# Reading an antibody interface on the chaperone SpaK

Our target is SpaK, an SPI-1 type III secretion chaperone from Erwiniaceae: MDIDIATLVRESLRAGGCDASLLNNFDGHSTILLDFDGLSGILISVVDKQVVLWSQLCEYNSHVLSQVADRVLELLMEPVKYSVTGQLQIAREENVTVLKCVLEQDCLNEAMFGDALETFYLSLHKYCEVLR

Our starting binder is this antibody Fv: VH: QVQLQQPGAELVKPGASVKLSCKASGYDFTDYKIHWVKQRPGHGLEWIGEIYPFSGKTNYNEKIQKKATLTADKSSSTAFMQLSSLTSEDSAVYYCARATFINALGVWGAGTTVTVSS VL: DILLTQSPAILSVSPGERVSFSCRASQSVSNRLHWYQQRTNGSPRLLIKYASTLVSGIPSRFSGSGSGTDFTLSINSVESEDIANYYCQQSYSKPWTFGSGTKLEIK

Structure prediction before any mutation:
Amino acid sequence: MDIDIATLVRESLRAGGCDASLLNNFDGHSTILLDFDGLSGILISVVDKQVVLWSQLCEYNSHVLSQVADRVLELLMEPVKYSVTGQLQIAREENVTVLKCVLEQDCLNEAMFGDALETFYLSLHKYCEVLR
Amino acid sequence: QVQLQQPGAELVKPGASVKLSCKASGYDFTDYKIHWVKQRPGHGLEWIGEIYPFSGKTNYNEKIQKKATLTADKSSSTAFMQLSSLTSEDSAVYYCARATFINALGVWGAGTTVTVSS
Amino acid sequence: DILLTQSPAILSVSPGERVSFSCRASQSVSNRLHWYQQRTNGSPRLLIKYASTLVSGIPSRFSGSGSGTDFTLSINSVESEDIANYYCQQSYSKPWTFGSGTKLEIK
């Protein structure tokens, strides 16, 4: 039952070409930050035995959000099969707007985790274009 | 199944312009950037620039920015490169390619051969 | 701009031999170096991404190594279908640049 999620994450990222130095502190109790040039980093956390992909989009500002709400809603309508909710989530975490996804248990293997991460990245890029 | 379709050849006169097309199929055109690469006979490969079809945002190799203009049409899933003020040095094969999300060029078109001839 | 120097310009080998292609960057590109094969009248084909990761569908006789400034592509047993030009390319900083290429010939 207790899959070594830290090992799964490390192996999936290595297979996708990630630099091993980015993984040096991950032990399943901390958060991995994947940093990309010119884009918000992707955070990988384990919460209540679930893998969560998430990223900080921008400082929370209800006026900015209302200006682009229709574009954000269009992005949210895209189905996301690797997500337990079937969609990505946009949420307020204190003073930050975040994009997040709780992965389906069925995606916790090397092949499907890599696909989920890529799809999350592609979506993140679009959200960043809308909110900046 | 992912494909980038380019016309095979274009013959143009010096000083003219040409608009090269790159039609994408087999994926969501807005998901990935399209890159353009030039190859002159007997020379290597030269990166021209990129476009993100979702937003239309471009990035150019500064040495050739004045020659090339990149656009994308979401409704036809087609990227375009317009080359202007053509000289014989612009005679080349021009490729479009799709990058992976971590910037390797994994899918290539067949290339369009542009011949600038008087 | 990051200059990629490939050597030699031409490699001439017999079938079944091991061959190595060299690519040297003018400054560190970390592991952001990729290798392409281009056969006569063909488009470039991605072989190796991130210095050493073999692309799905590429024969296992191809391998890549190196980091920073010195990179090597190897074919451990050359076949006749491997006759092509081979290019390295860096994606560490824009503008992206390619090496001048190495032509592989069969004796």
């Amino acid at each position: 039952m207790d899959i070594d999620i830290a090992t799964l994450v490390r192996e999936s990222l290595r297979a996708g070409g990630c630099d091993a130095s980015l993984l040096n502190n991950f032990d399943g109790h901390s958060t991995i930050l994947l940093d990309f040039d010119g884009l918000s980093g992707i955070l990988i956390s384990v919460v209540d035995k679930q893998v969560v992909l998430w990223s900080q989009l921008c400082e929370y500002n209800s006026h900015v959000l209302s200006q682009v709400a229709d574009r954000v809603l269009e992005l949210l309508m895209e189905p996301v099969k690797y997500s337990v909710t079937g969609q990505l989530q946009i949420a307020r975490e204190e003073n930050v707007t975040v994009l997040k996804c709780v992965l389906e248990q069925d995606c916790l293997n090397e092949a499907m985790f890599g696909d989920a991460l890529e799809t999350f990245y592609l979506s993140l890029h679009k959200y960043c274009e809308v909110l900046r | 199944q992912v494909q980038l379709q380019q016309p095979g050849a274009e013959l143009v006169k010096p000083g003219a312009s040409v608009k090269l097309s790159c039609k994408a199929s087999g994926y969501d055109f807005t998901d990935y950037k399209i890159h353009w690469v030039k190859q002159r006979p007997g020379h290597g490969l030269e990166w021209i620039g990129e476009i993100y079809p979702f937003s239309g945002k471009t990035n150019y190799n500064e040495k050739i920015q004045k020659k090339a203009t990149l656009t994308a049409d979401k409704s036809s899933s087609t990227a375009f490169m317009q080359l202007s003020s053509l000289t014989s040095e612009d005679s080349a094969v021009y490729y479009c390619a799709r990058a992976t999300f971590i910037n390797a060029l994994g899918v290539w078109g067949a290339g369009t051969t542009v011949t600038v001839s008087s | 701009d990051i200059l990629l120097t490939q050597s030699p310009a031409i490699l001439s080998v017999s079938p079944g031999e091991r061959v190595s292609f060299s690519c040297r960057a003018s400054q560190s590109v970390s592991n952001r170096l990729h290798w392409y094969q281009q056969r006569t009248n063909g488009s470039p084909r991605l072989l190796i991404k991130y210095a050493s990761t073999l692309v799905s569908g590429i024969p296992s006789r191809f391998s890549g190594s190196g980091s920073g400034t010195d990179f090597t592509l190897s074919i451990n047993s050359v076949e006749s279908e491997d006759i092509a030009n081979y290019y390295c390319q860096q994606s560490y900083s824009k503008p992206w640049t390619f090496g001048s290429g190495t032509k592989l010939e069969i004796k």

The site is largely helical, running along target E118 to V130, with F36, L75 and the loop at G17 to D19 alongside. HC and LC mark the binder's heavy and light chains, each numbered sequentially; unprefixed residues are the target's.

Everything I say about structure and binding comes from prediction, and none of it is measured. Each step is compared with the best design so far, which I call the reference.

## 1. HC I102->S

With HC I102->S introduced, predicted affinity holds steady. This CDR-H3 isoleucine only grazes G16 and F36, and serine makes no lasting contact, so there seems little to lose. A salt bridge from HC K57 to E129 also disappears. We keep the starting design.

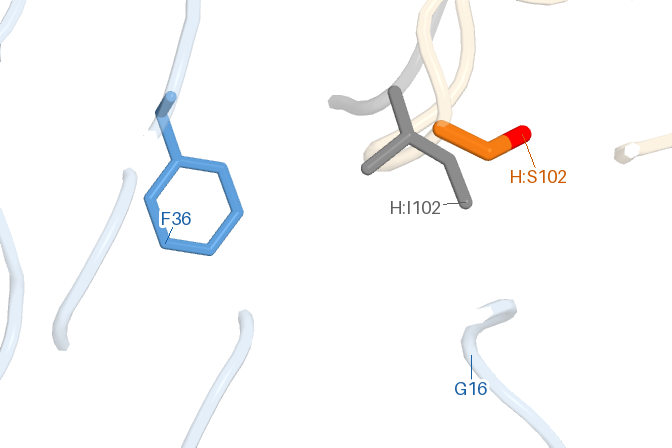
HC I102->S near G16 and F36, with the old side chain gray, the new one orange and target residues blue. Dashes in these pictures mark polar contacts in a single prediction; the text goes by what most predictions agree on, which may be fewer bonds.

## 2. HC Y32->F

In the HC Y32->F variant, predicted recognition is far poorer, and the complex cannot be modelled reliably. The CDR-H1 tyrosine hydrogen-bonds to E118 and rests against L122. Phenylalanine removes only the hydroxyl, which suggests that this hydrogen bond matters greatly.

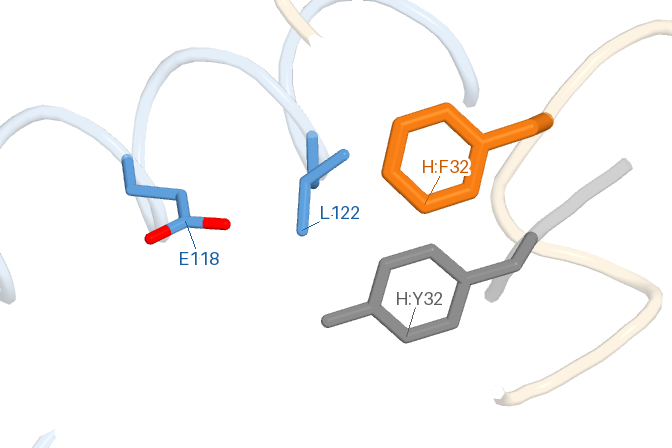
HC Y32->F beside E118 and L122.

## 3. HC T30->L/D31->Y/K57->R

We check HC T30->L/D31->Y/K57->R in silico, and it looks like a major downgrade, with no trustworthy placement. In the reference, HC T30 hydrogen-bonds to K126, HC D31 forms a salt bridge with it, and HC K57 pairs with E129. Stripping polar partners from K126 is a plausible cause, but this step cannot separate the mutations.

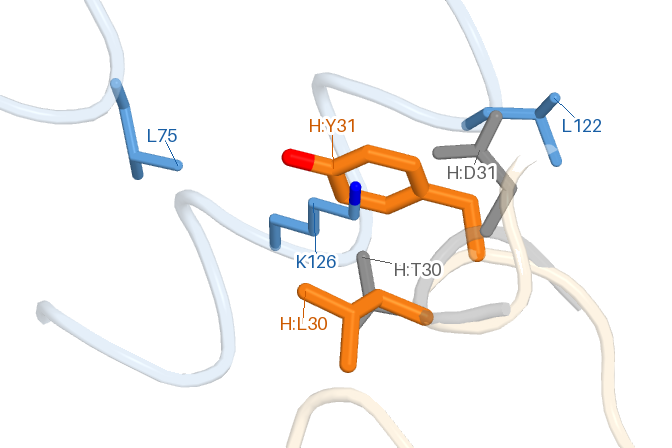
HC T30->L/D31->Y laid onto the reference pose, with L75, L122 and K126.

## 4. HC Y32->R

In silico, HC Y32->R should lower affinity sharply, and the binding mode becomes uncertain. You might expect arginine to pair with E118. But it lacks the ring that lies against L122, and I infer that charge cannot replace a well-placed tyrosine.

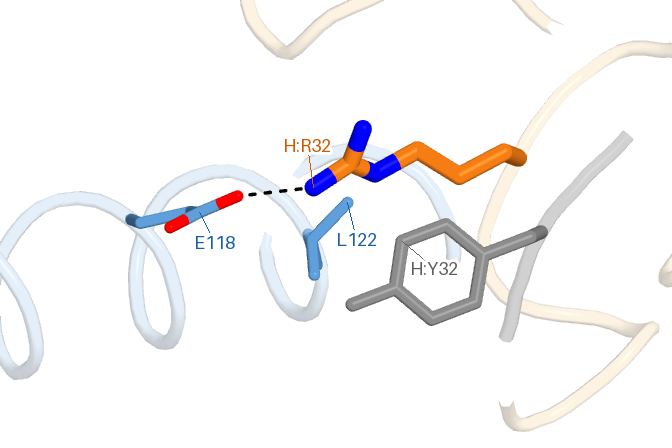
HC Y32->R with E118 and L122.

## 5. HC K57->R

With HC K57->R introduced alone, predicted affinity rises. In CDR-H2, arginine keeps the salt bridge to E129 and also leans against R132. That brings like charges together, but flat guanidinium groups can stack, and the added contact may outweigh the repulsion. This becomes our reference.

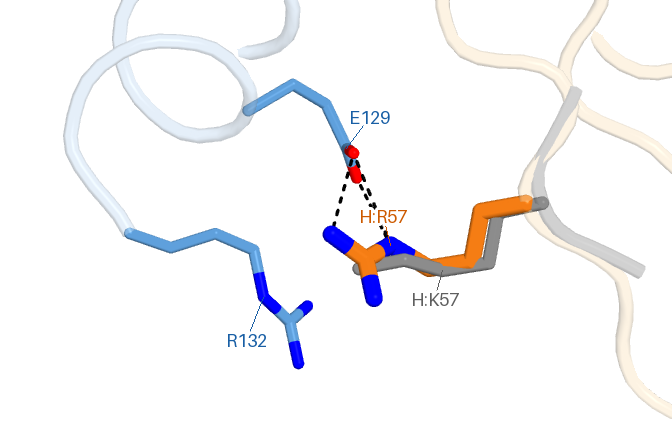
HC K57->R beside E129 and R132.

## 6. HC T30->I/LC R32->Q

In the HC T30->I/LC R32->Q variant, modelled recognition is much poorer, and no dependable complex emerges. Isoleucine cannot make threonine's hydrogen bond to K126, while LC R32, in CDR-L1, only brushes D37. I suspect the lost hydrogen bond, though neither mutation is tested alone.

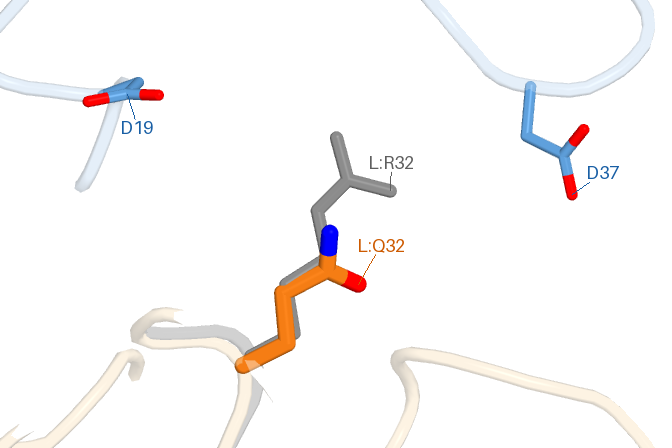
LC R32->Q with D19 and D37.

## 7. HC Y52->R

Checked in silico, HC Y52->R looks like a severe downgrade, leaving the pose in doubt. This CDR-H2 tyrosine lies against H125 and E129 and hydrogen-bonds to the K126 backbone. A flexible, charged chain probably cannot reproduce that fit, even with a glutamate nearby.

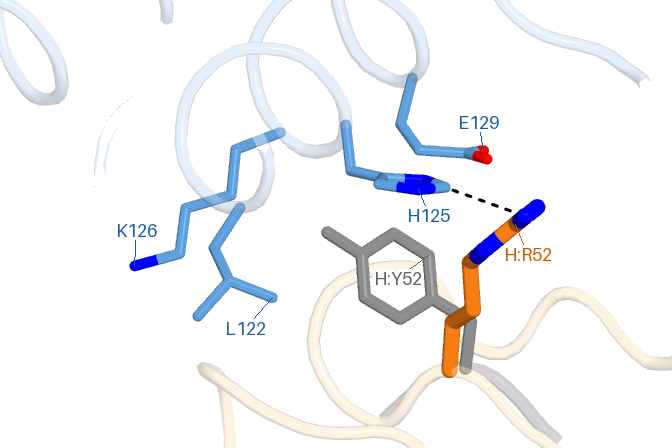
HC Y52->R among L122, H125, K126 and E129.

## 8. HC D28->E/D31->Q/Y52->N

In silico, HC D28->E/D31->Q/Y52->N should lower affinity greatly, and we get no reliable structure. HC D28 only skims K126 in this reference. Glutamine removes the charge behind HC D31's salt bridge to K126, and asparagine removes the ring against H125 and E129. Either loss could be responsible.

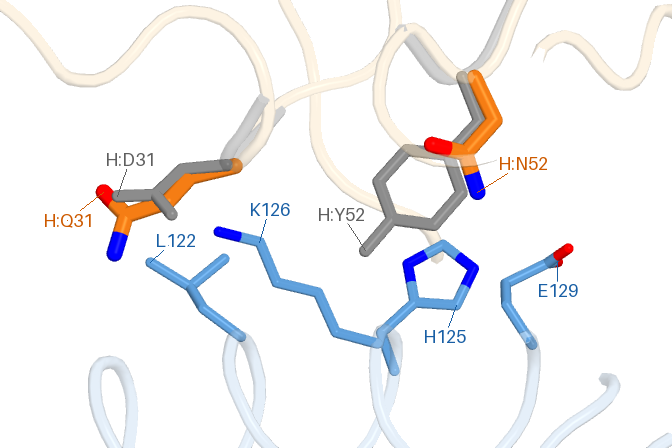
HC D31->Q/Y52->N laid onto the reference pose, with L122, H125, K126 and E129.

## 9. HC K33->D/F101->W/I102->T

With HC K33->D/F101->W/I102->T introduced, computed affinity rises. In CDR-H3, tryptophan keeps phenylalanine's contacts with C18, F36, E118 and Y121, and also reaches L117. Threonine touches C18 as isoleucine does, and HC 33 stays marginal to H125. Fuller coverage of a largely hydrophobic patch is an attractive explanation, but the mutations arrive together. We carry all three forward.

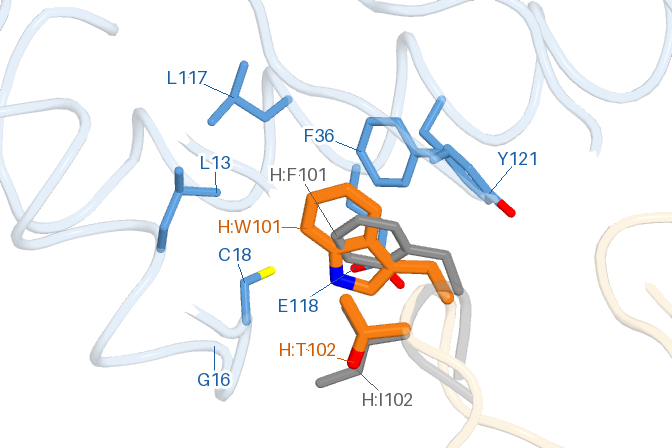
HC F101->W/I102->T with L13, G16, C18, F36, L117, E118 and Y121.

## 10. LC R32->K

In the LC R32->K variant, predicted recognition is intact, with no clear gain. Arginine now grazes S21 and L22, whereas lysine grazes D37. Neither engages firmly, so we keep the reference.

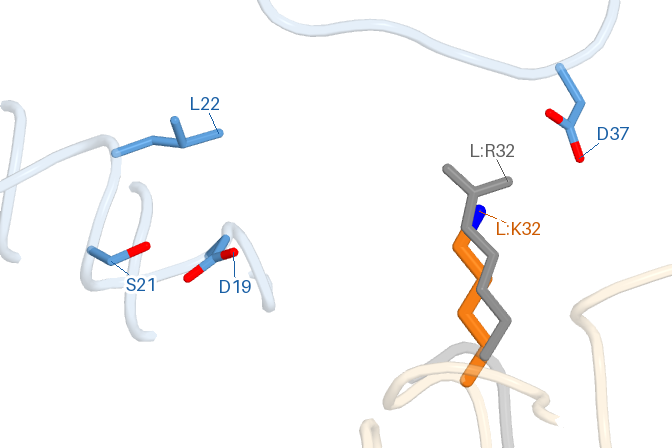
LC R32->K near D19, S21, L22 and D37.

## 11. HC A104->V/LC R32->K

We check HC A104->V/LC R32->K in silico, and it looks like an upgrade. This time the lysine settles against D19 and forms a salt bridge. HC 104 has no persistent target contact as either alanine or valine. Since lysine alone makes little difference, valine may help indirectly, perhaps by adjusting CDR-H3, but the contacts don't show how. Both mutations enter the reference.

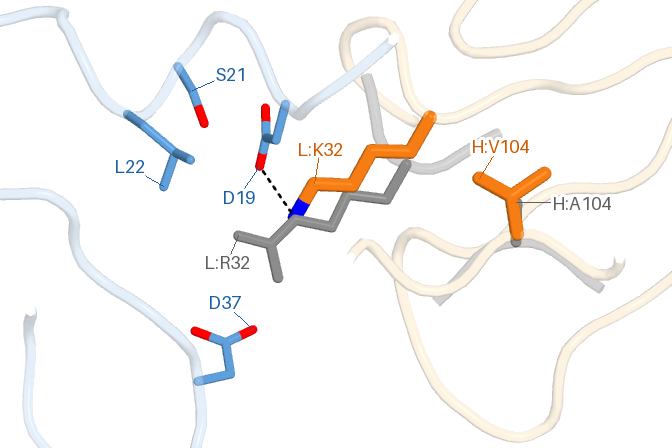
HC A104->V/LC R32->K, with D19, S21, L22 and D37 drawn.

## 12. HC Y32->W

In silico, HC Y32->W should lower affinity. Tryptophan contacts E118 and L122 but loses the hydrogen bond to E118. Elsewhere, LC N31 gains a hydrogen bond to D19, and LC Y50 loses contact with G17. The drop is milder than with phenylalanine or arginine, although the background differs, and it again points to tyrosine's hydroxyl.

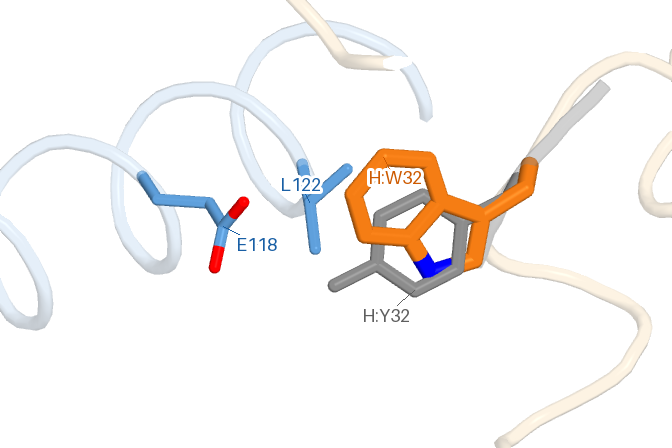
HC Y32->W beside E118 and L122.

## 13. HC D33->Y

With HC D33->Y introduced, predicted affinity holds steady. Tyrosine sits against H125, which aspartate hardly reaches, but HC Y52 loses its hydrogen bond to the K126 backbone. The two effects may cancel, and aspartate stays.

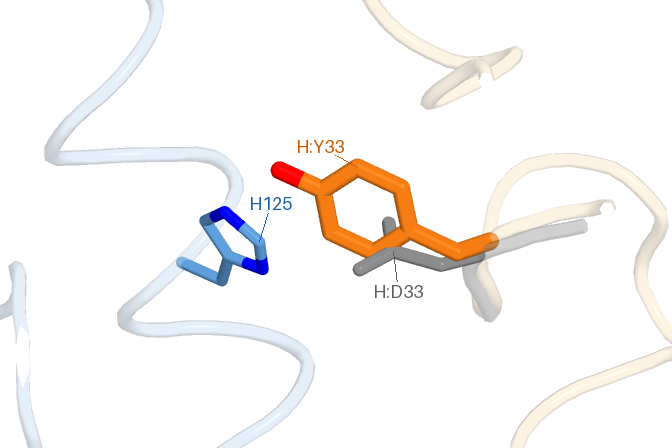
HC D33->Y next to H125.

## 14. HC T30->S/Y52->R/LC Y50->W

In the HC T30->S/Y52->R/LC Y50->W variant, predicted recognition is far poorer, with no credible pose. Serine retains a hydroxyl that might serve K126, and tryptophan enlarges the CDR-L2 ring lying along G17, C18 and D19. HC Y52->R alone already brings a drop like this, so we learn little about its companions.

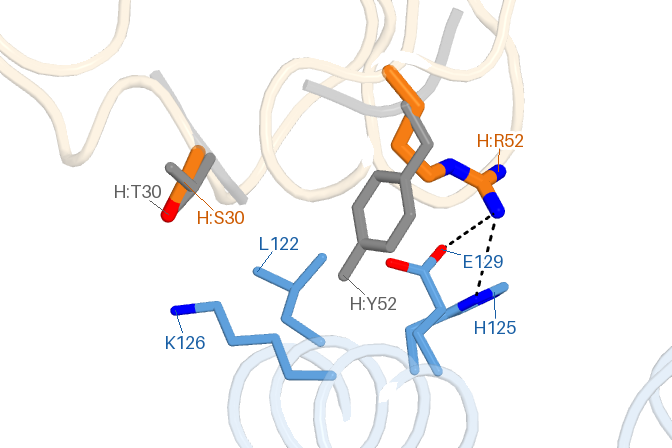
HC T30->S/Y52->R with L122, H125, K126 and E129.

## What SpaK asks of a binder

The best design comes from step 11 and carries HC K33->D/K57->R/F101->W/I102->T/A104->V/LC R32->K. It is predicted to bind far better than the start, with a confidently modelled interface.

Here is its sequence: VH: QVQLQQPGAELVKPGASVKLSCKASGYDFTDYDIHWVKQRPGHGLEWIGEIYPFSGRTNYNEKIQKKATLTADKSSSTAFMQLSSLTSEDSAVYYCARATWTNVLGVWGAGTTVTVSS VL: DILLTQSPAILSVSPGERVSFSCRASQSVSNKLHWYQQRTNGSPRLLIKYASTLVSGIPSRFSGSGSGTDFTLSINSVESEDIANYYCQQSYSKPWTFGSGTKLEIK

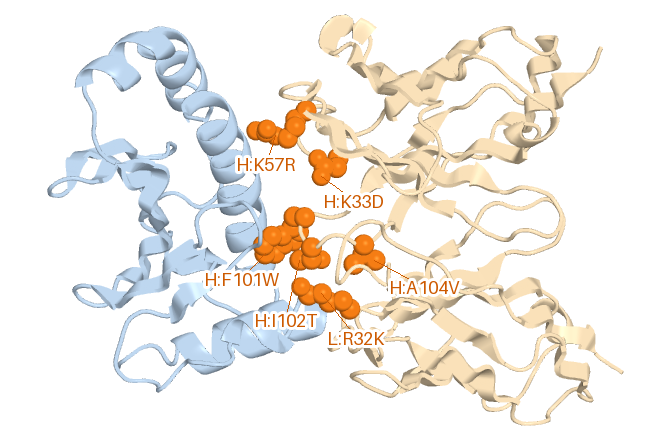
The final complex, with the target pale blue, the binder pale orange and side chains that differ from the start as orange spheres.

The predictions favor tyrosine at HC 32 for E118 and L122, and at HC 52 for H125, E129 and the K126 backbone. They favor keeping HC D28, T30 and D31 as acidic and polar partners for K126, and arginine at HC 57 for E129 and R132. HC F54, against L75 and V130, and HC S55, bonded to E129, complete this region but go untested.

Next door, the preferred model puts a large aromatic at HC 101 against F36, L117 and Y121. LC K49, Y50 and T53 meet the target around G17, and lysine at LC 32 pairs with D19 when HC V104 is present. HC 33 and 102 appear more tolerant.

What the predictions warn against is replacing either heavy-chain tyrosine, even with arginine near a glutamate, and, less conclusively, taking away the polar partners of K126.